Interviewer: The starting design is an antibody Fv against a putative Se/S carrier protein-like domain-containing protein from Enterococcus.

The target sequence is: MVKEWLIVTFETEYDALHFSNLCKQAKLEGRLMPIPRKLSAGCGISWRAEPELESAIQVLIQQHSTDLSCEVVKINL

The starting Fv is: VH: QVQLVQSGAEVKKPGASVKVSCKASGYTLTDSILHWVRQAPGQGLEWMGRINFKRGTTKYAPRLQDRVTMTRDTSTSTVYMELSSLRSEDTAVYYCARSYRSDVMGYWGQGTTVTVSS VL: DVVMTQSPLSLPVTLGQPASISCKSSQSSLEYLGNSLLHWFQQRPGQSPRRLIYKSSNRDSGVPDRFSGSGSGTDFTLKISRVEAEDVGVYYCMQEGHKSYTFGQGTRLEIK

Computed backbone of the complex, before any changes:
């Protein structure tokens, strides 16, 4: 069954791991996973969460705009 | 197979600038990060910075950020590193290296010798 | 700023004997599924650097299995189980970090 997900993609593995730690600190649920085949980025790791978290994720990214290089997309998987 | 081919050796005077190129062949650089790493004679490796080939965005080593500029040309699969206000301490071999996914600096160019002398 | 400290800086080894190179970081390396963002490079005389080990313990394609990497956090080790003549060169660790990529000073491996 196809489901919409919020996916965050990264330039580097460092960005991905740093983002995951920030989410844990902010208690935002999600997990690291291999980047979906539909997407292309410099890092082979992505972060996946429920789409309803988009607003909170965008706030977190803005708060860390100097120390994260990432993009947010919603896709069906 | 990916190859990174760099421009030829350069001799410069103090205060000048140098621009070194690094061209990929065999594959596109679309999602690649290209790094520049230099090595002074008899010394270790020093990371200078990186450029995201797709976006053109850069990050530079703080020690060099005032003097280094990295650019790319997507039509020729080429990245450039320009170092200005050259000093004798900038004499080094300059390498480009590619990261892609888990392949962090997995491919290296042959190196470009830059000699800064009066 | 991250500081990477290698020891020893000079490593004379008898052919066929093991070698061990230590790399210590001033800041803990990030880790995912047991893989730290710490890499090892070899530079043979007159050549460009070549990656040997990525993410602490993963050998690159074409790297002999006598090379192994281990460690986590701030302490990492590169081991060569049986040194061969072709292993002569300088070995660098490198930590992938937030604002930069930091190389150790290098360990020069020589046959004595």
């Amino acid at each position: 069954m196809v489901k919409e997900w919020l996916i965050v993609t990264f330039e580097t593995e460092y960005d991905a791991l740093h983002f995951s730690n920030l989410c844990k600190q902010a208690k935002l649920e999600g997990r690291l996973m291999p980047i979906p085949r539909k997407l292309s980025a410099g890092c082979g790791i992505s972060w996946r969460a429920e789409p309803e978290l988009e607003s909170a994720i965008q706030v977190l990214i803005q708060q860390h705009s100097t120390d994260l290089s990432c993009e947010v997309v919603k896709i069906n998987l | 197979q990916v190859q990174l081919v760099q421009s030829g050796a350069e001799v410069k005077k103090p205060g000048a600038s140098v621009k070194v190129s690094c061209k990929a062949s065999g594959y596109t650089l679309t999602d690649s990060i290209l790094h520049w790493v230099r090595q002074a004679p008899g010394q270790g490796l020093e990371w200078m910075g990186r450029i995201n080939f797709k976006r053109g965005t850069t990050k530079y080593a703080p020690r060099l950020q005032d003097r280094v500029t990295m650019t790319r040309d997507t039509s020729t699969s080429t990245v450039y590193m320009e170092l200005s206000s050259l000093r004798s301490e900038d004499t080094a071999v300059y390498y480009c290296a590619r990261s892609y996914r888990s392949d962090v600096m997995g491919y290296w160019g042959q190196g470009t010798t830059v000699t800064v002398s009066s | 700023d991250v500081v990477m400290t290698q020891s020893p800086l000079s490593l004379p080894v008898t052919l066929g004997q093991p070698a061990s190179i230590s790399c210590k970081s001033s800041q803990s390396s990030l880790e995912y599924l047991g893989n730290s963002l710490l890499h090892w490079f070899q530079q043979r005389p007159g050549q460009s650097p070549r990656r040997l080990i990525y993410k602490s313990s993963n050998r690159d394609s074409g790297v002999p299995d006598r090379f192994s990497g281990s460690g986590s956090g701030t302490d990492f080790t590169l081991k060569i189980s049986r040194v061969e003549a072709e292993d002569v060169g300088v070995y660098y660790c490198m930590q992938e970090g937030h604002k930069s990529y930091t190389f150790g000073q290098g360990t020069r491996l020589e046959i004595k």

How does it sit?

Designer: The structures and binding effects here all come from computed models, not measurements. HC and LC mark the antibody's heavy and light chains, each numbered sequentially.

HC Ile33, Arg50, Asn52 and Thr57 surround target Glu11, and HC Arg55 forms a salt bridge with target Glu71. HC Asp31 and Arg101 hold the target loop from Ser40 to Gly44. LC Leu30, Tyr32, Leu37 and His98 cover the target helix bearing Tyr14 and Leu17, while LC Lys55 pairs with target Glu13.

Interviewer: Is binding enhanced by LC Glu31Asp + LC Gly97Ala?

Designer: No, it is predicted to be diminished. LC residue 31 only grazes target Leu17 before and after, as LC residue 97 does target Tyr14. These contacts don't explain the loss, and the start remains the baseline.

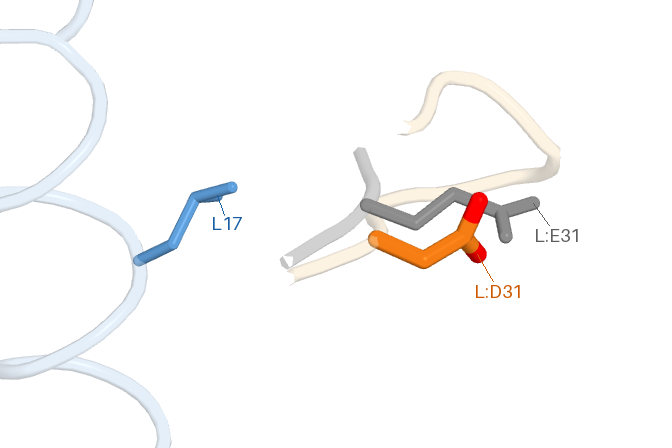
LC Glu31Asp near target Leu17, with the old side chain gray, the new one orange and the target blue. Only one of the repeated predictions is pictured each time, with dashes for its possible hydrogen bonds; the description keeps to bonds found in a majority of the models.

Interviewer: Any binding penalty from HC Val104Gln + LC Gly97Tyr?

Designer: None; it's a predicted bonus, and this mutant becomes the baseline. The valine has no lasting contact, whereas the glutamine lies against target Glu13 and hydrogen-bonds to the backbone of target Gly42. The tyrosine packs against target Tyr14, which the glycine hardly reaches. HC Asp31, Tyr100 and Arg101 also gain contacts with the target loop. Either mutation, or both, could be responsible.

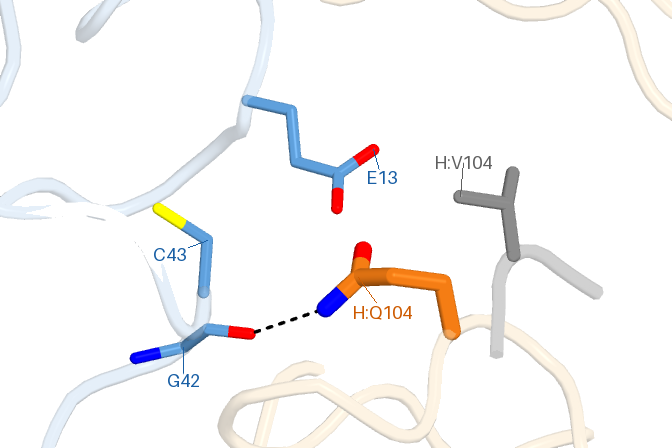
HC Val104Gln with target Glu13, Gly42 and Cys43.

Interviewer: Choose one label for HC Gln104Leu: beneficial, detrimental or neutral.

Designer: Detrimental, by prediction. Leucine keeps neither the packing against target Glu13 nor the bond to target Gly42, and HC Asp31 loses its backbone bond to that glycine too. Leucine is close to glutamine in size, so the missing amide is the likely cause.

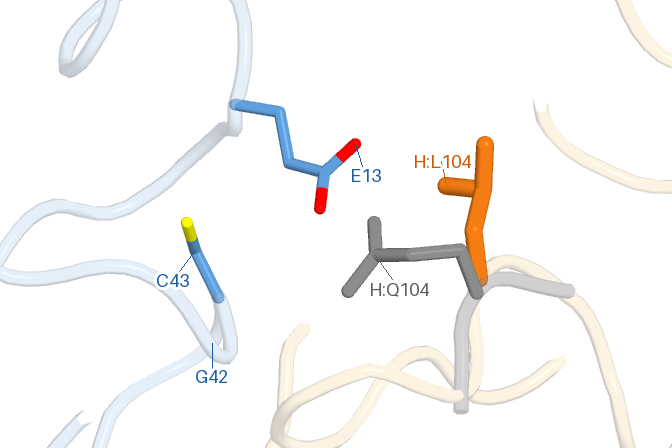
HC Gln104Leu with target Glu13, Gly42 and Cys43.

Interviewer: Does HC Gln104Ile enhance binding?

Designer: No, predicted binding falls. Isoleucine also gives up both glutamine contacts, and HC Arg101 loses backbone bonds to target Ala41 and Gly44. The glutamine may help hold its own loop, CDR-H3, against the target backbone.

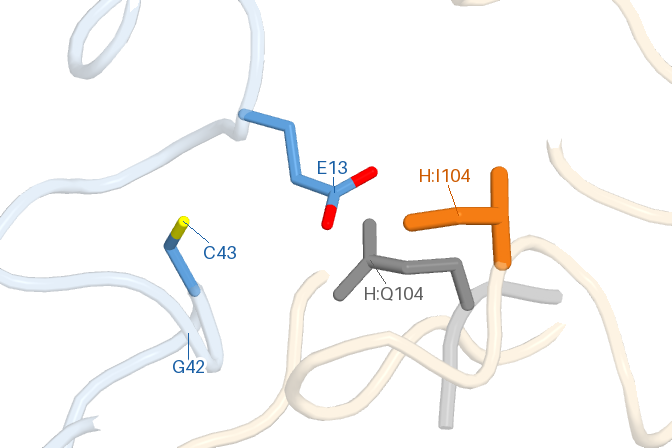
HC Gln104Ile beside target Glu13, Gly42 and Cys43.

Interviewer: Any penalty from HC Asp31Asn + HC Asn52Val?

Designer: Yes, a large predicted penalty. HC Asn31 keeps the hydrogen bond to target Ser40 but loses the backbone bond to target Gly42. HC Val52 still touches target Glu11, but has no side-chain donor for its carboxylate. HC Arg55 gains a salt bridge to that glutamate, apparently without making up the difference. The two mutations' effects can't be separated.

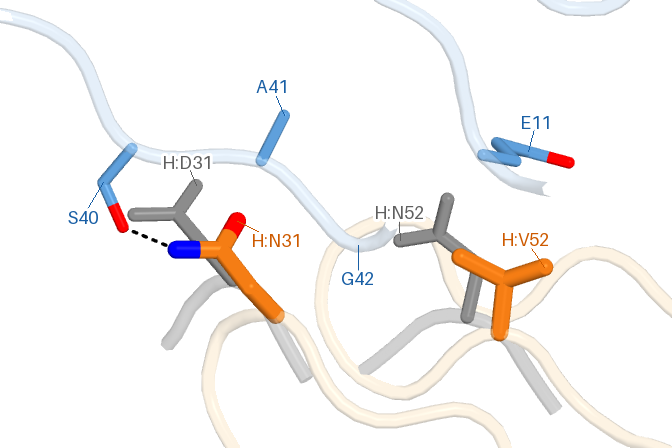
HC Asp31Asn + HC Asn52Val with target Glu11, Ser40, Ala41 and Gly42.

Interviewer: Is HC Gln104His + LC Leu37Asn beneficial, detrimental or neutral?

Designer: Strongly detrimental in the model. Histidine still meets target Glu13 but drops the bond to target Gly42. LC Leu37 rests on target Glu13, Tyr14 and Leu17, whereas asparagine only brushes the glutamate. Losing a polar anchor and hydrophobic cover on the helix together plausibly explains the size of the drop.

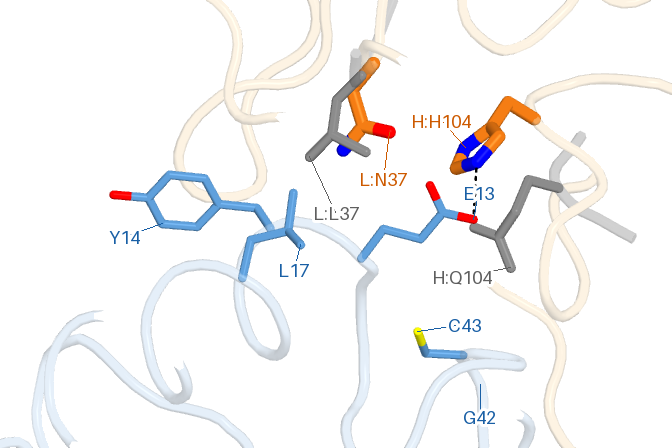
HC Gln104His + LC Leu37Asn with target Glu13, Tyr14, Leu17 and Gly42.

Interviewer: Is binding enhanced by LC Tyr32His?

Designer: No, it is expected to weaken. The tyrosine lies against target Leu17 and Leu32 and hydrogen-bonds to the latter's backbone. Histidine instead touches and bonds to target Asn21. That seems a poor trade for a larger ring spanning the leucines.

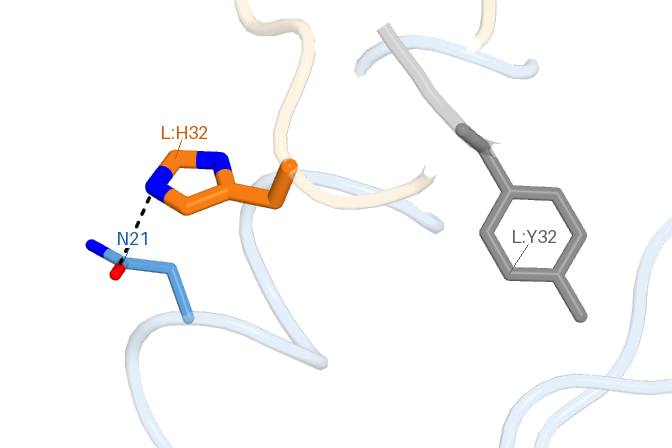
LC Tyr32His near target Asn21, with the old binder laid onto the new pose.

Interviewer: Any penalty from LC Tyr32His + LC Glu96Leu?

Designer: Yes, a predicted penalty. Histidine again leaves the leucines for target Asn21. LC Leu96 keeps contact with target Tyr14 and removes a negative charge near target Glu13, but forfeits hydrogen bonds to target Thr12 and the backbone of target Glu13 and Tyr14. Since the histidine is unfavorable alone, the leucine's own effect is unclear.

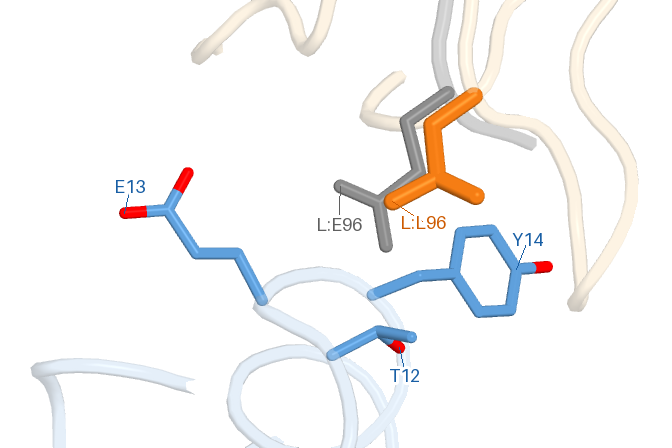
LC Glu96Leu with target Thr12, Glu13 and Tyr14.

Interviewer: Which label fits LC Leu37Val + LC Tyr97Lys: beneficial, detrimental or neutral?

Designer: Detrimental, by a wide predicted margin. In the baseline, both residues sit on the target helix around Tyr14. The mutant can't be placed reliably, so its contacts are unknown. Shortening one side chain and putting a charge on the other may spoil that packing.

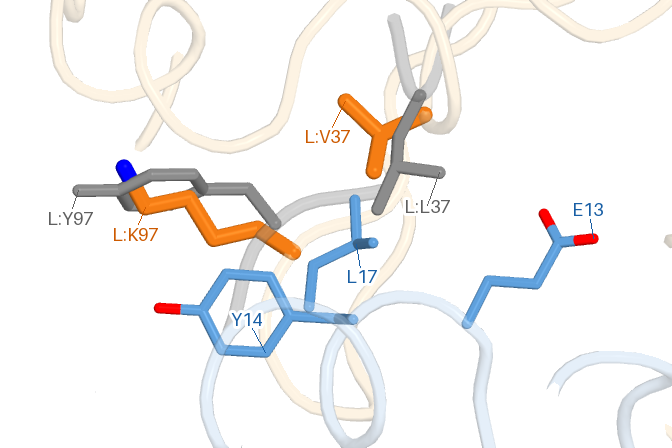
LC Leu37Val + LC Tyr97Lys laid onto the earlier design's pose, with target Glu13, Tyr14 and Leu17.

Interviewer: Does HC Lys54Asn + LC Lys55Tyr enhance binding?

Designer: No, computed binding is diminished. HC residue 54 exchanges a glancing contact with target Glu71 for a hydrogen bond to target Ser40. LC residue 55 stays against target Glu13, but its salt bridge becomes a hydrogen bond. Removing positive charges near these acidic residues may be the cost, though neither mutation is isolated.

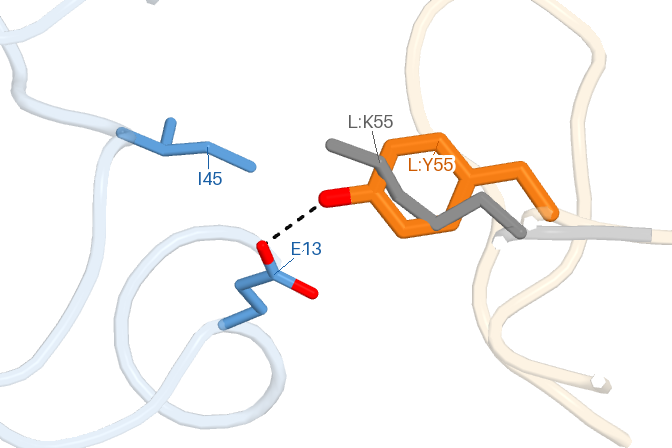
LC Lys55Tyr with target Glu13 and Ile45.

Interviewer: Any binding penalty from HC Tyr100Glu?

Designer: Yes, the model gives a penalty. Ring packing against target Ser40 gives way to a hydrogen bond, and HC Asp31 loses its backbone bond to target Gly42. A carboxylate is costly to pull out of water, and the new bond may not repay that.

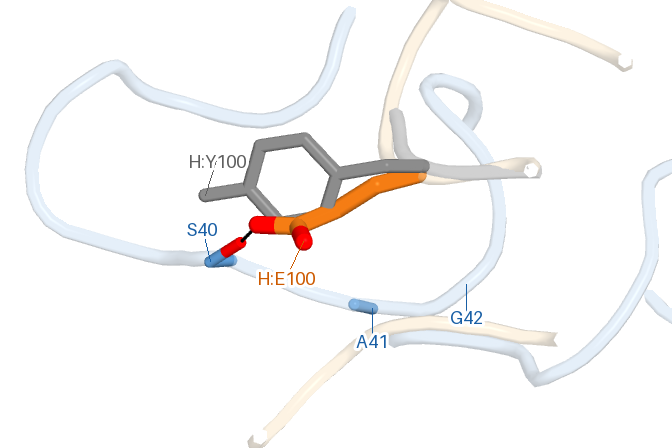
HC Tyr100Glu with target Ser40, Ala41 and Gly42.

Interviewer: Beneficial, detrimental or neutral for HC Gln104Ile + LC Tyr97Gly?

Designer: Predicted to be detrimental. The glutamine's contacts with target Glu13 and Gly42 disappear, and glycine scarcely reaches target Tyr14, where the tyrosine packs. The isoleucine is already unfavorable alone, so this doesn't establish what LC Tyr97 contributes.

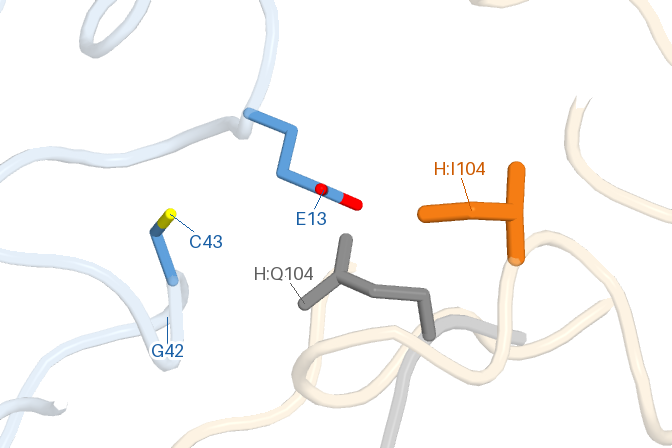
HC Gln104Ile near target Glu13, Gly42 and Cys43.

Interviewer: Is binding enhanced by HC Arg50Tyr?

Designer: Yes, it is predicted to be enhanced, and this becomes the baseline. Arginine forms a salt bridge with target Glu11. Tyrosine hydrogen-bonds to that glutamate while packing against both it and target Thr12. A polar bond with added ring contact apparently suits this spot better than the charge pair.

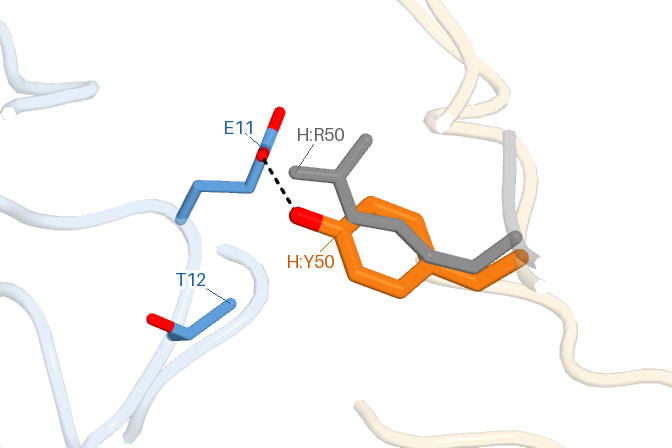
HC Arg50Tyr with target Glu11 and Thr12.

Interviewer: Any penalty from HC Arg101Ile + LC Tyr32Ser?

Designer: Yes, a heavy one in the prediction. The arginine's side chain bonds to the backbone of target Ile35 and Leu39, while its main chain bonds to target Ala41, Gly42 and Gly44. Of those bonds, isoleucine keeps only the one to Gly42. Serine still touches target Leu17 but loses both packing and bonding with target Leu32. Both mutations may contribute.

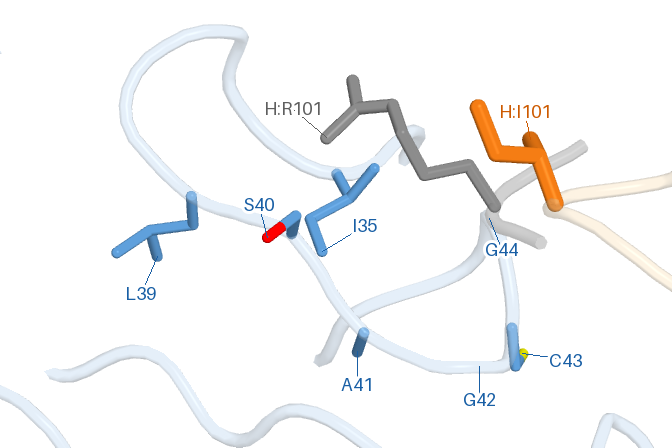
HC Arg101Ile with target Ile35 and Leu39 through Gly44.

Interviewer: Choose a label for HC Tyr50Arg + HC Lys54Arg: beneficial, detrimental or neutral.

Designer: Detrimental, as modelled. HC Arg50 regains its salt bridge with target Glu11 but loses the ring's packing there and on target Thr12. HC residue 54 pairs with target Glu71 as either lysine or arginine, so the contacts point to HC position 50.

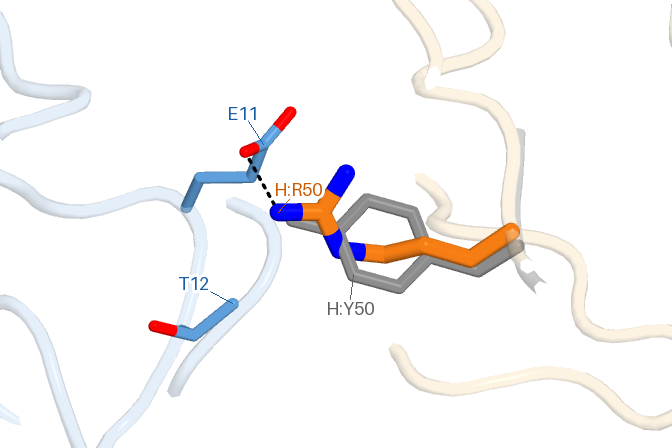
HC Tyr50Arg with target Glu11 and Thr12.

Interviewer: Does HC Lys54Arg alone enhance binding?

Designer: No, predicted binding is essentially unaltered, and the baseline keeps its lysine. Either positive side chain makes the salt bridge to target Glu71. This supports attributing the previous mutant's loss to the removal of HC Tyr50.

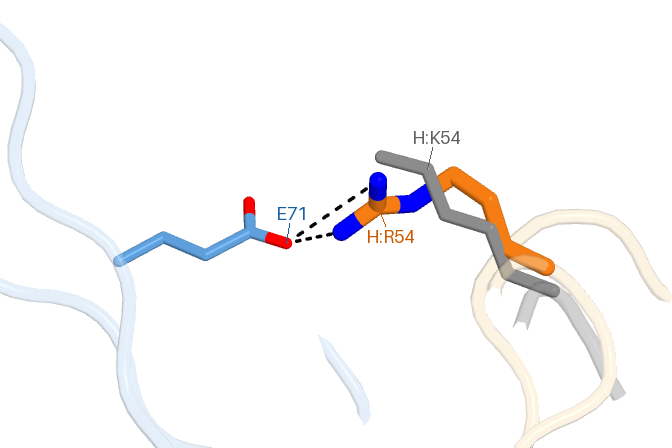
HC Lys54Arg with target Glu71.

Interviewer: Any binding penalty from HC Ser102Phe + LC His98Leu?

Designer: None; the prediction is a bonus, and both are carried forward. Serine only skims target Gly44, whereas phenylalanine settles against target Pro34, Ile35 and Gly44. LC residue 98 touches target Tyr14 as either histidine or leucine. The phenylalanine's added hydrophobic contact is a plausible reason, but no mutant separates the pair.

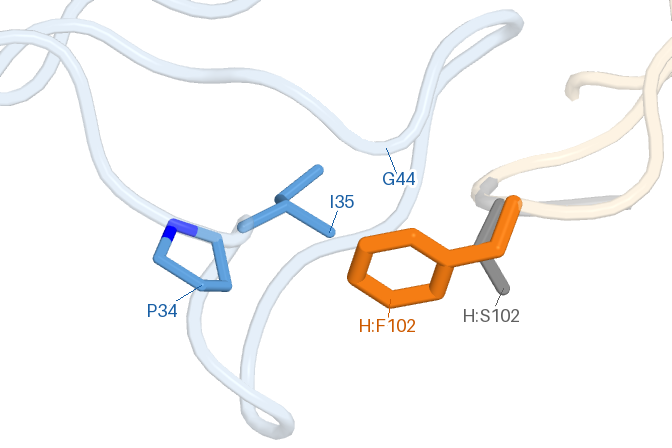
HC Ser102Phe with target Pro34, Ile35 and Gly44.

Interviewer: Which design is best overall?

Designer: The one carrying HC Arg50Tyr + HC Ser102Phe + HC Val104Gln + LC Gly97Tyr + LC His98Leu. Its predicted binding is far better than the start's, and its interface is modelled with confidence.

Its sequence is: VH: QVQLVQSGAEVKKPGASVKVSCKASGYTLTDSILHWVRQAPGQGLEWMGYINFKRGTTKYAPRLQDRVTMTRDTSTSTVYMELSSLRSEDTAVYYCARSYRFDQMGYWGQGTTVTVSS VL: DVVMTQSPLSLPVTLGQPASISCKSSQSSLEYLGNSLLHWFQQRPGQSPRRLIYKSSNRDSGVPDRFSGSGSGTDFTLKISRVEAEDVGVYYCMQEYLKSYTFGQGTRLEIK

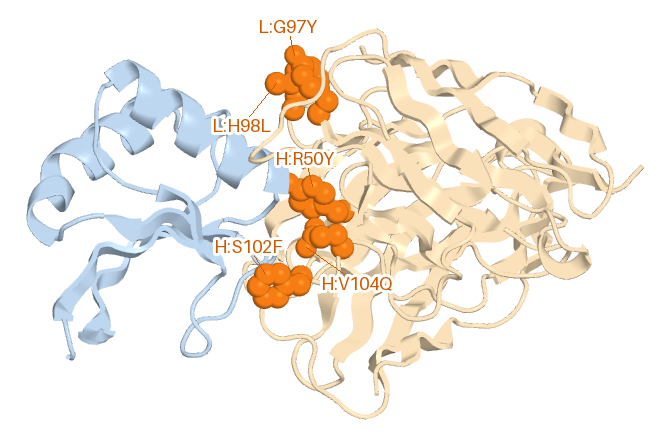
The whole final complex, with the target pale blue, the binder pale orange and side chains that differ from the start as orange spheres.

Interviewer: What does this target want from a binder?

Designer: Along the target loop from Ile35 to Gly44, the predictions favor hydrogen bonds to the backbone, supplied by HC Gln104 and Arg101, with the aromatic HC Tyr100 and Phe102 packed alongside. HC Asp31 bonds to target Ser40. At target Glu11, they favor tyrosine over arginine at HC 50, with HC Asn52 as another donor.

On the target helix, they favor leucines and aromatic rings: LC Tyr32 and Leu37, accompanied by LC Leu30, Tyr97 and Leu98. LC Glu96 bonds to the helix backbone, while LC Lys55, LC Lys99 and HC Arg55 meet the target's acidic side chains.

The evidence is clearest for HC Tyr50, Tyr100 and Gln104 and LC Tyr32, each changed alone; the rest comes from paired mutations or contacts only. The predictions argue against aliphatic residues at HC 104, glutamate at HC 100, smaller or more polar replacements at LC 32 and 37, and assuming that a new hydrogen bond will pay for lost packing.